# Redesigning a minibinder against a PsbP C-terminal domain-containing protein

Target, from unclassified Elusimicrobiota: MKTAIFALLLSPALLSAQGQERNDKMQEKSLKHSEAPYFTVTLPAGWEKKDSPFGLSAKEKKVFGVEVFGPAGADGIECTISVHYYAPGNLLHKTMEKYIKRHAQPVLGANLDAKQYAKVKDGSVAGYSAKLFERIVYEYLPPESIKQKKVAVYEHFAVVPAKAGFFVLKYHAQKEIAKGNIKAFEGVLGSFVRLVK

Starting binder: MRFSRRQIRRLSREFDRLFERLERDRRRMKRREIRRIFRRLEYIFRQLLRYDLYGVDDGDDYDRLDRKADVLEEMYDEVIEKDDD

The predicted pose of the binder on its target:
Amino acid sequence: MKTAIFALLLSPALLSAQGQERNDKMQEKSLKHSEAPYFTVTLPAGWEKKDSPFGLSAKEKKVFGVEVFGPAGADGIECTISVHYYAPGNLLHKTMEKYIKRHAQPVLGANLDAKQYAKVKDGSVAGYSAKLFERIVYEYLPPESIKQKKVAVYEHFAVVPAKAGFFVLKYHAQKEIAKGNIKAFEGVLGSFVRLVK
Amino acid sequence: MRFSRRQIRRLSREFDRLFERLERDRRRMKRREIRRIFRRLEYIFRQLLRYDLYGVDDGDDYDRLDRKADVLEEMYDEVIEKDDD
């Protein structure tokens, strides 16, 4: 059915032109994102990419991906969705297991409330085997204030292994709006395509 | 809410000060104060991890923090959980 249409579009030159036009349309709508050669995802409409103001480049740290920002809760915390590939030899989290250790349980043993950290589960992201976990953490706002408000934040992690390295898909939202915005994250999870094994 | 580079650096310095204080003084500190410091350290560590794209100026920054997290885990077991047993 689509073969006749793609016969005109599947030449190498036409595929390059389609990639260019798709990138322009992704910029306008922020829907399709390609992090070649590692992965593609479809990002929620209306969510905004923001540039990192400092730090090492993705190439320098060998961590490649995208972060988008959505509606803010009453306390000014924006919903965030990120998708990153952690290459072998990256400067942040050397292994999937270390990443999970640092995120799926209290790092320093200070949190005794089991409700903050749900058990890591085996699951699936777009047909790929994955480790899934969620947690409630707290932000203290405004920063550096004598008087701060303790604000609950919901986070959901999907960690997808690869033959080399691993992927992390993460949702971060102020608890009160987390349920109302999680469908955006579910869309990202369902659209995820791993381009490396 | 996103922290500025300056705010992330101040959190990193506070992490180091609290780490040094525990390293030096933990056996002379009240249990409640130790727990407060560990909760603050965990919060700071989570911020530094969440802003790994913003708080890391080179790879040694994360490796240093990761090693300190392992040491803090051992200190916690020594002073909080063993005292409870």
């Amino acid at each position: 059915m689509k073969t006749a249409i793609f016969a005109l579009l599947l030449s190498p030159a036409l595929l390059s032109a389609q990639g260019q036009e798709r990138n322009d349309k992704m910029q306008e709508k922020s829907l399709k994102h390609s992090e070649a050669p590692y992965f593609t995802v479809t990002l929620p409409a209306g969510w905004e990419k923001k540039d990192s103001p400092f730090g090492l480049s993705a190439k320098e740290k060998k961590v490649f991906g995208v972060e988008v920002f959505g509606p803010a809760g009453a306390d000014g915390i924006e919903c965030t969705i990120s998708v990153h590939y952690y290459a072998p030899g990256n400067l942040l989290h050397k292994t999937m297991e270390k990443y999970i250790k640092r995120h799926a349980q209290p790092v320093l043993g200070a949190n005794l409330d089991a409700k903050q950290y749900a058990k890591v589960k085996d699951g699936s992201v777009a047909g790929y085997s994955a480790k899934l976990f969620e947690r409630i953490v707290y932000e203290y706002l405004p920063p550096e204030s004598i008087k701060q408000k303790k604000v609950a934040v919901y986070e959901h992690f999907a960690v997808v292994p690869a033959k080399a390295g691993f992927f992390v898909l993460k949702y971060h939202a102020q608890k009160e709006i987390a349920k109302g915005n999680i469908k955006a994250f579910e869309g990202v999870l369902g659209s995820f395509v791993r381009l490396v094994k | 809410m996103r922290f500025s580079r300056r705010q992330i650096r101040r959190l990193s310095r506070e992490f180091d000060r609290l780490f040094e204080r525990l390293e030096r003084d933990r056996r002379r500190m009240k249990r409640r104060e130790i727990r407060r410091i560990f909760r603050r350290l965990e919060y700071i560590f989570r911020q530094l991890l969440r802003y790994d794209l913003y708080g890391v100026d080179d790879g040694d920054d994360y490796d240093r923090l990761d090693r300190k997290a392992d040491v803090l885990e051992e200190m916690y077991d020594e002073v909080i959980e063993k005292d409870d047993d």

The target site combines a basic helix (K98, K101, R102), strands carrying V137, E139 and Y140, and loops bearing F54, L92, V107 and L108. The binder meets it with three helices.

All structures and binding outcomes here are computer predictions, not measurements. Each variant makes substitutions in the binder and is compared with the template, the best design so far.

## R5->Y/E42->L/G59->M

Problem: How does the binder respond to R5->Y in helix 1, E42->L in helix 2 and G59->M in a loop?

Solution: Predicted affinity falls sharply. In the template, R5 rests on target F54, G59 grazes the surface, and E42 lies against target P106 and L108 while hydrogen-bonding to Y117. Leucine cannot make that bond, but the variant cannot be placed reliably, so the cause stays open.

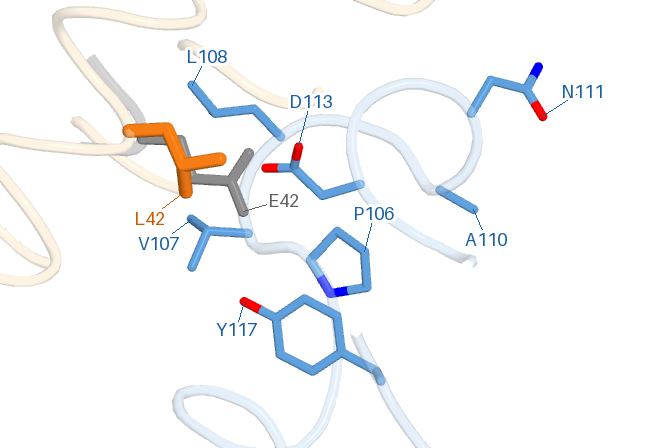
E42->L near target P106, L108 and Y117, with the old side chain gray, the new one orange and target residues blue. Each close-up shows one of several predicted models, with close polar atoms joined by dashes; only those that persist from model to model count as bonds in the text.

## R39->D/E73->A

Problem: What follows from R39->D in helix 2 and E73->A in helix 3?

Solution: Predicted binding is essentially unchanged. Position 39 makes no lasting contact either way. A73 gives up a salt bridge to target K101, suggesting that this pairing is dispensable.

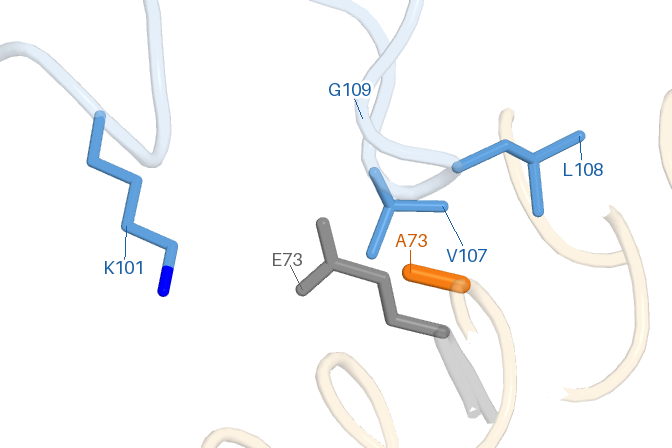
E73->A beside target K101, V107 and L108.

## R5->F/R50->Q/D52->E

Problem: What does R5->F do alongside R50->Q/D52->E in helix 2?

Solution: Predicted affinity holds about level. F5 keeps the contact with target F54. Q50 loses the salt bridge to target E139, while the longer E52 gains one to target K61, perhaps compensating.

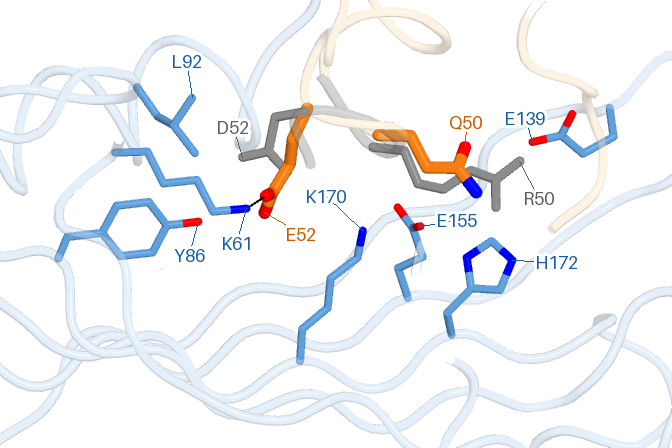
D52->E/R50->Q with target K61, L92, E139 and H172.

## Y43->E/Y62->F

Problem: How does Y43->E in helix 2 fare with Y62->F in helix 3?

Solution: The variant is expected to bind about as well. E43 stays against target Y140 and adds a hydrogen bond to it. F62 still covers target L92 and H93 without bonding to H93, so the tyrosine hydroxyl seems optional.

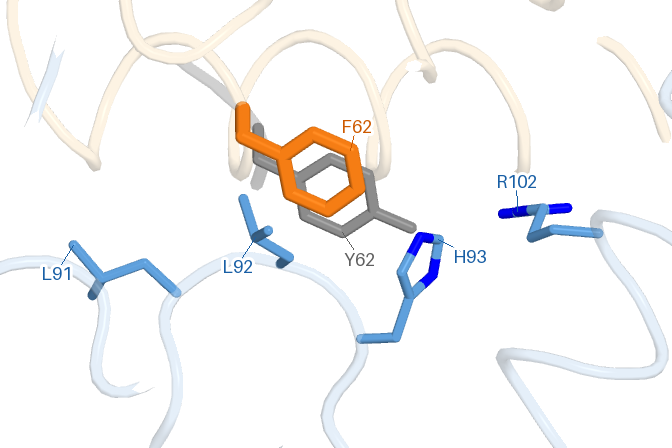
Y62->F beside target L92 and H93.

## S4->T/Y62->D/Y76->F

Problem: What comes of S4->T in the opening loop and Y62->D/Y76->F in helix 3?

Solution: Predicted binding is reduced. Position 4 still only brushes target F54, and the ring at 76 shifts from target G109 to A110 and L112. D62 pairs with target K94 but leaves L92 and H93. Since F62 is tolerated, losing that ring is a plausible cause.

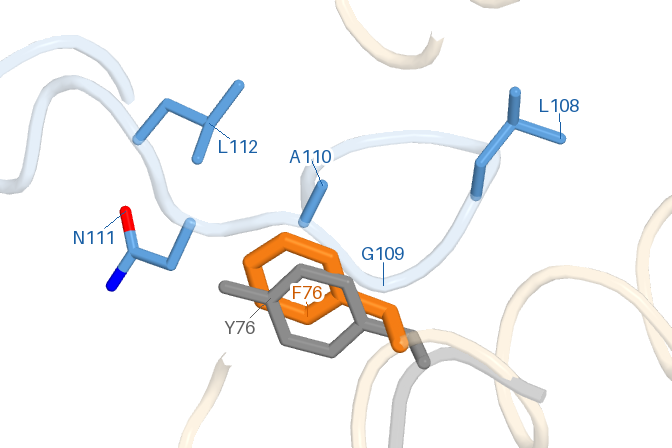
Y76->F near target G109, A110 and L112.

## L49->N/R50->N/L53->D

Problem: What happens when helix 2 takes L49->N/R50->N/L53->D?

Solution: Predicted affinity hardly moves. Both leucines are only loosely engaged in the template. N49 hydrogen-bonds to target H103 and the R102 backbone, D53 finds no regular partner, and N50 drops the bridge to target E139, again at no net cost.

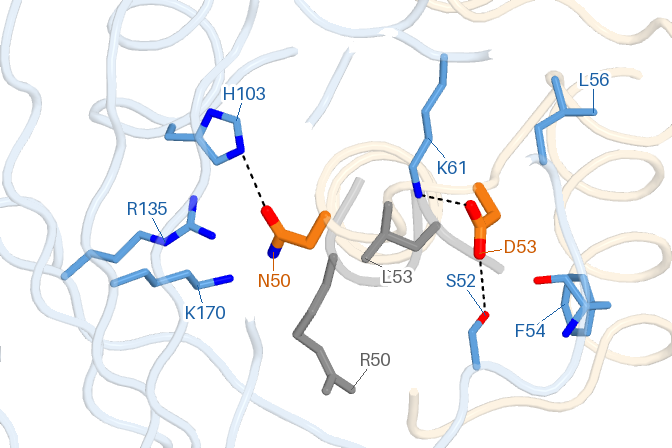
L53->D/R50->N with target K61, H103, R135 and K170.

## L53->Y/A69->L/E73->Q

Problem: How does L53->Y combine with A69->L/E73->Q in helix 3?

Solution: This is expected to be a weaker binder. Y53 lacks a stable contact, and Q73 trades the bridge to target K101 for a hydrogen bond to the G109 backbone. L69 presses on target R102 and V107, which alanine only skims. As A73 loses the same bridge harmlessly, crowding at 69 may be responsible.

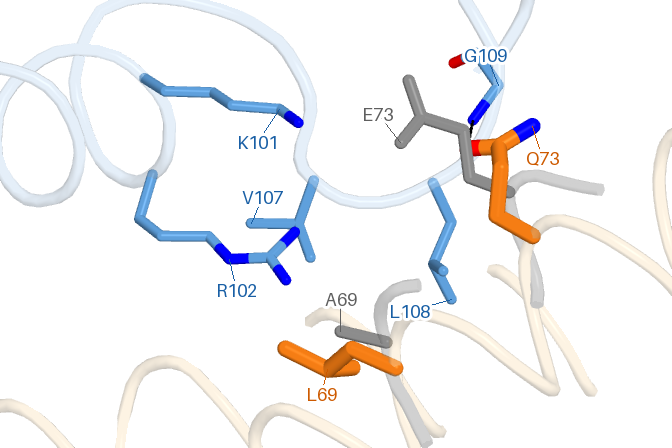
E73->Q/A69->L beside target K101, R102, V107 and G109.

## R46->K/A69->T

Problem: What is the effect of R46->K in helix 2 with A69->T?

Solution: The pair is predicted to destabilize the complex. K46 leaves target V137 and the Y138 backbone, hydrogen-bonding instead to Y117 and the R102 backbone, close to the like charge of R135. T69 adds bulk against target R102, V107 and L108. Either could be costly.

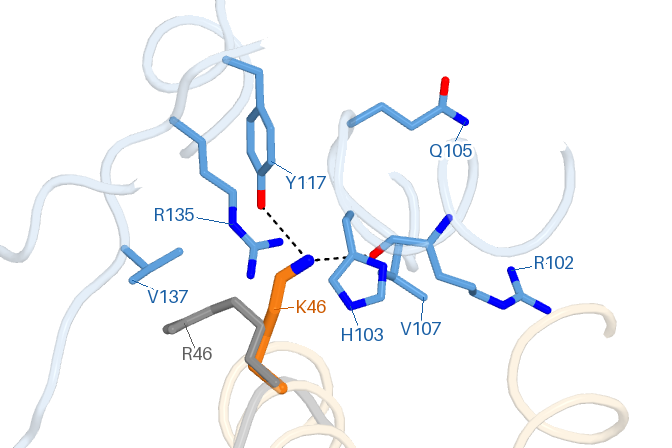
R46->K among target R102, Y117, R135 and V137.

## R10->Y/R46->E/Q47->K

Problem: Where does R10->Y in helix 1 lead with R46->E/Q47->K in helix 2?

Solution: Predicted affinity is lower. Y10 forfeits the salt bridge to target E144, and E46 turns from target V137 to V107 and K115. E46 and K47 form bridges to target K115 and E139 respectively, but these apparently do not offset the losses.

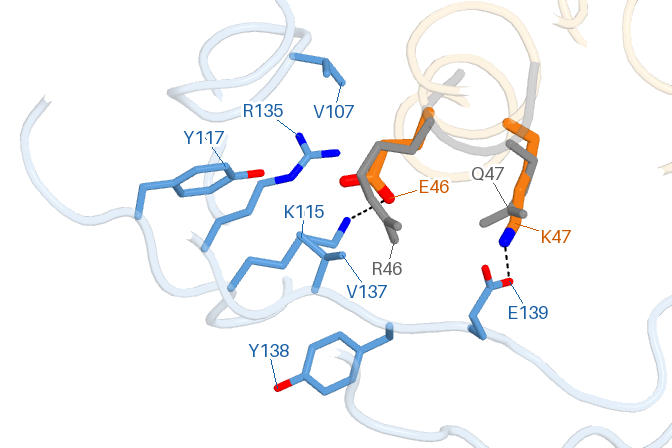
R46->E/Q47->K with target K115, V137 and E139.

## L53->S/Y54->Q

Problem: What do the smaller side chains of L53->S/Y54->Q do at the end of helix 2?

Solution: Predicted binding stays much the same. Q54 gives up tyrosine's contact with target S52, and both new residues only skim the target. Neither original side chain seems essential in this template.

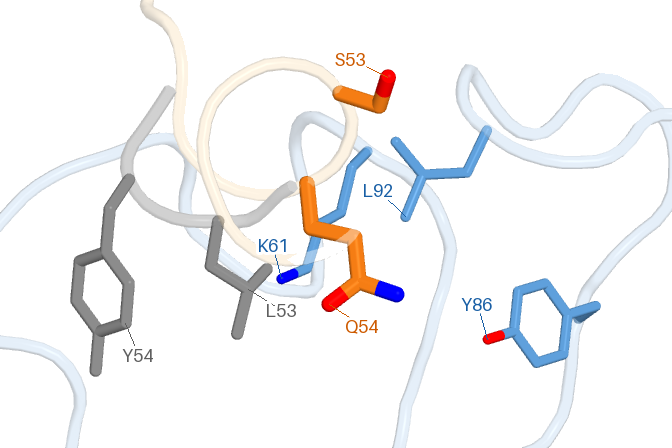
Y54->Q/L53->S near target K61, Y86 and L92, with the old binder superimposed on the new pose.

## L49->N/G59->D

Problem: How does L49->N fare when paired with G59->D?

Solution: Predicted affinity is about the same. N49 hydrogen-bonds to target H93 and H103, and D59 settles against target L91. The new bonds may merely replace bonds to water.

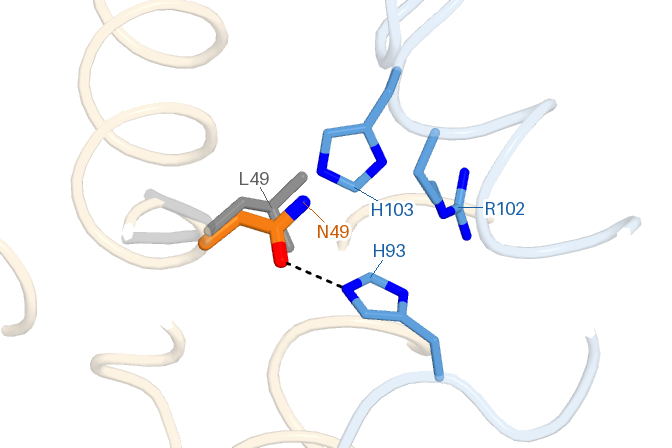
L49->N beside target H93, R102 and H103.

## Y43->F/L53->Y/Y76->Q

Problem: What results from Y43->F/L53->Y/Y76->Q?

Solution: Predicted binding shows little change. F43 spreads from target Y140 onto E139 and P143, and Y53 meets target F54. Q76 swaps ring contact with target G109 for a hydrogen bond to the A110 backbone, suggesting that 76 need not be aromatic.

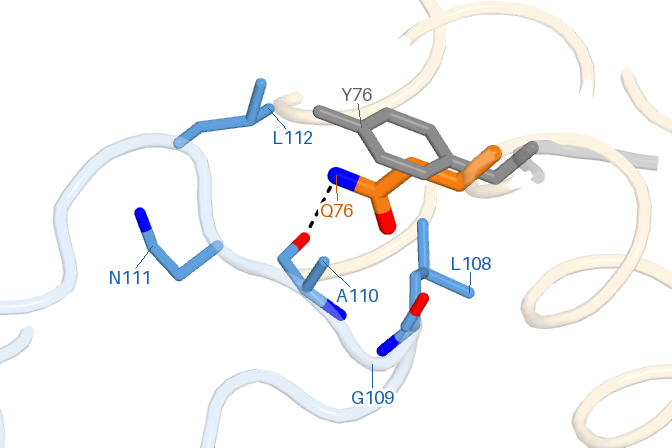
Y76->Q near target G109 and A110.

## R26->H/Y43->D/D52->E

Problem: What does R26->H in helix 1 bring together with Y43->D/D52->E?

Solution: Predicted affinity rises, and this variant becomes the template. Position 26 stays clear of the target. D43 keeps contact with target Y140 and adds a hydrogen bond, while E52 stays on target L92 and reaches Y86 and H93 with hydrogen bonds. Its extra length may help, but E52 also appears in a neutral variant, so it cannot take sole credit.

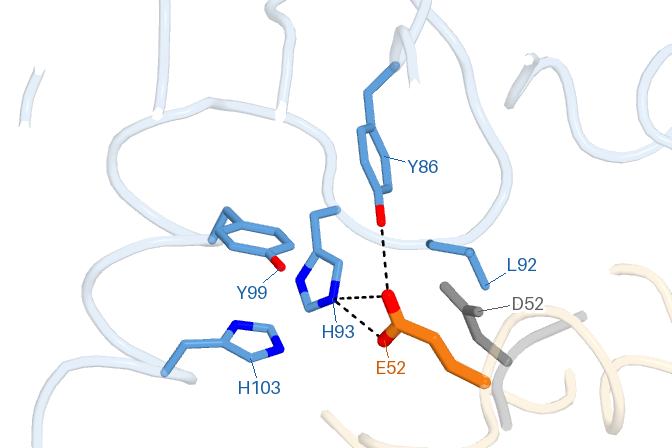
D52->E with target Y86, L92 and H93.

## L11->M/R39->D/L53->K

Problem: How does the new template take L11->M in helix 1 with R39->D/L53->K?

Solution: Predicted affinity falls. Position 11 remains out of contact. In this template, R39 lies on target L112, and L53 nestles against target V63 and H84 with a backbone hydrogen bond to K61. D39 and K53 largely abandon these contacts, which may explain why previously tolerant positions now seem sensitive.

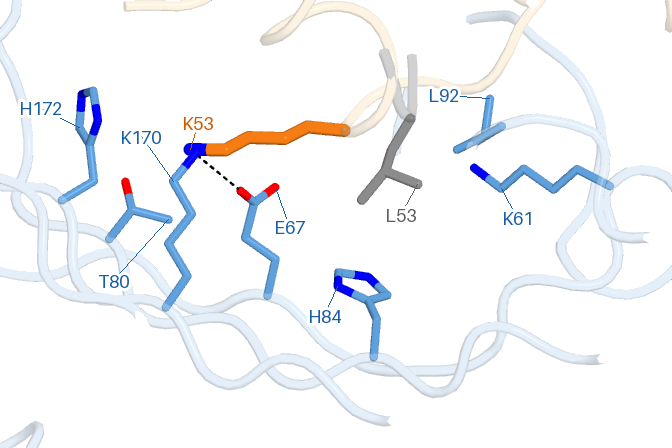
L53->K near target K61, H84 and L92.

## D43->M/R46->H

Problem: What does D43->M/R46->H do in helix 2?

Solution: This is expected to be a stronger binder, and both substitutions are kept. M43 lies on target Y140 without aspartate's hydrogen bond. H46 fits against target K115 and V137, whereas this template's R46 only grazes Y117 and V137. Binder R39 and E42 gain salt bridges to target D113 and K115. A compact, mostly neutral ring may suit these basic surroundings, though neither substitution is tested alone.

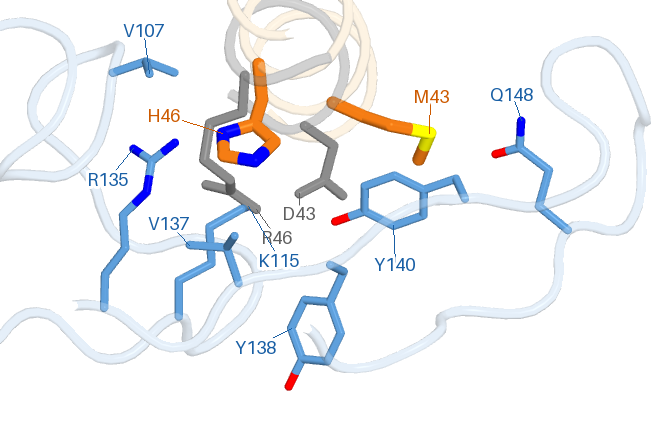
R46->H/D43->M beside target K115, V137 and Y140.

## The final design

The best design carries R26->H/Y43->M/R46->H/D52->E. Its interface is confidently modelled, and its predicted affinity is higher than the starting binder's.

Final binder: MRFSRRQIRRLSREFDRLFERLERDHRRMKRREIRRIFRRLEMIFHQLLRYELYGVDDGDDYDRLDRKADVLEEMYDEVIEKDDD

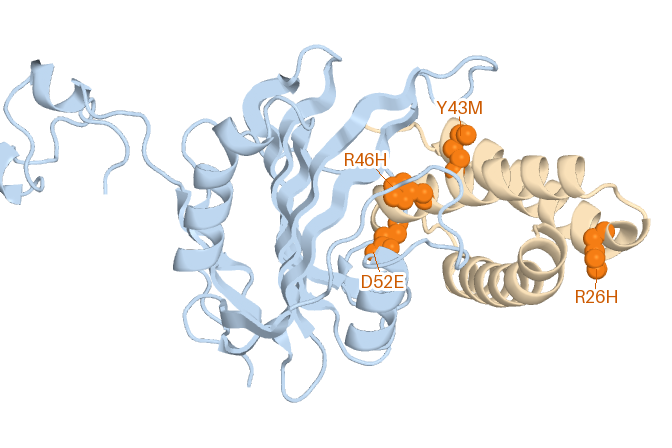
The final complex, with the target pale blue, the binder pale orange and side chains that differ from the start as orange spheres.

## What this target wants

The predictions favor a helix 2 with histidine at 46 against target V137, methionine at 43 on target Y140 (a tolerant spot), glutamate at 52 reaching target Y86 and H93, and leucine at 53 against target V63. Binder R10, R39 and E42 supply charges complementary to target E144, D113 and K115.

In helix 3, they favor an aromatic ring at 62 over target L92 and H93, and a small residue at 69. Binder D66 and D70 pair with the target's basic helix and F45 lies on target R102 and V107, though these three are never varied. The salt bridges from binder 50 and 73 appear dispensable.

The predictions argue against lysine or glutamate at 46, aspartate at 62, bulk at 69, lysine at a well-seated 53, and especially R5->Y/E42->L/G59->M together. Each warning comes from combined substitutions, so individual blame remains an inference.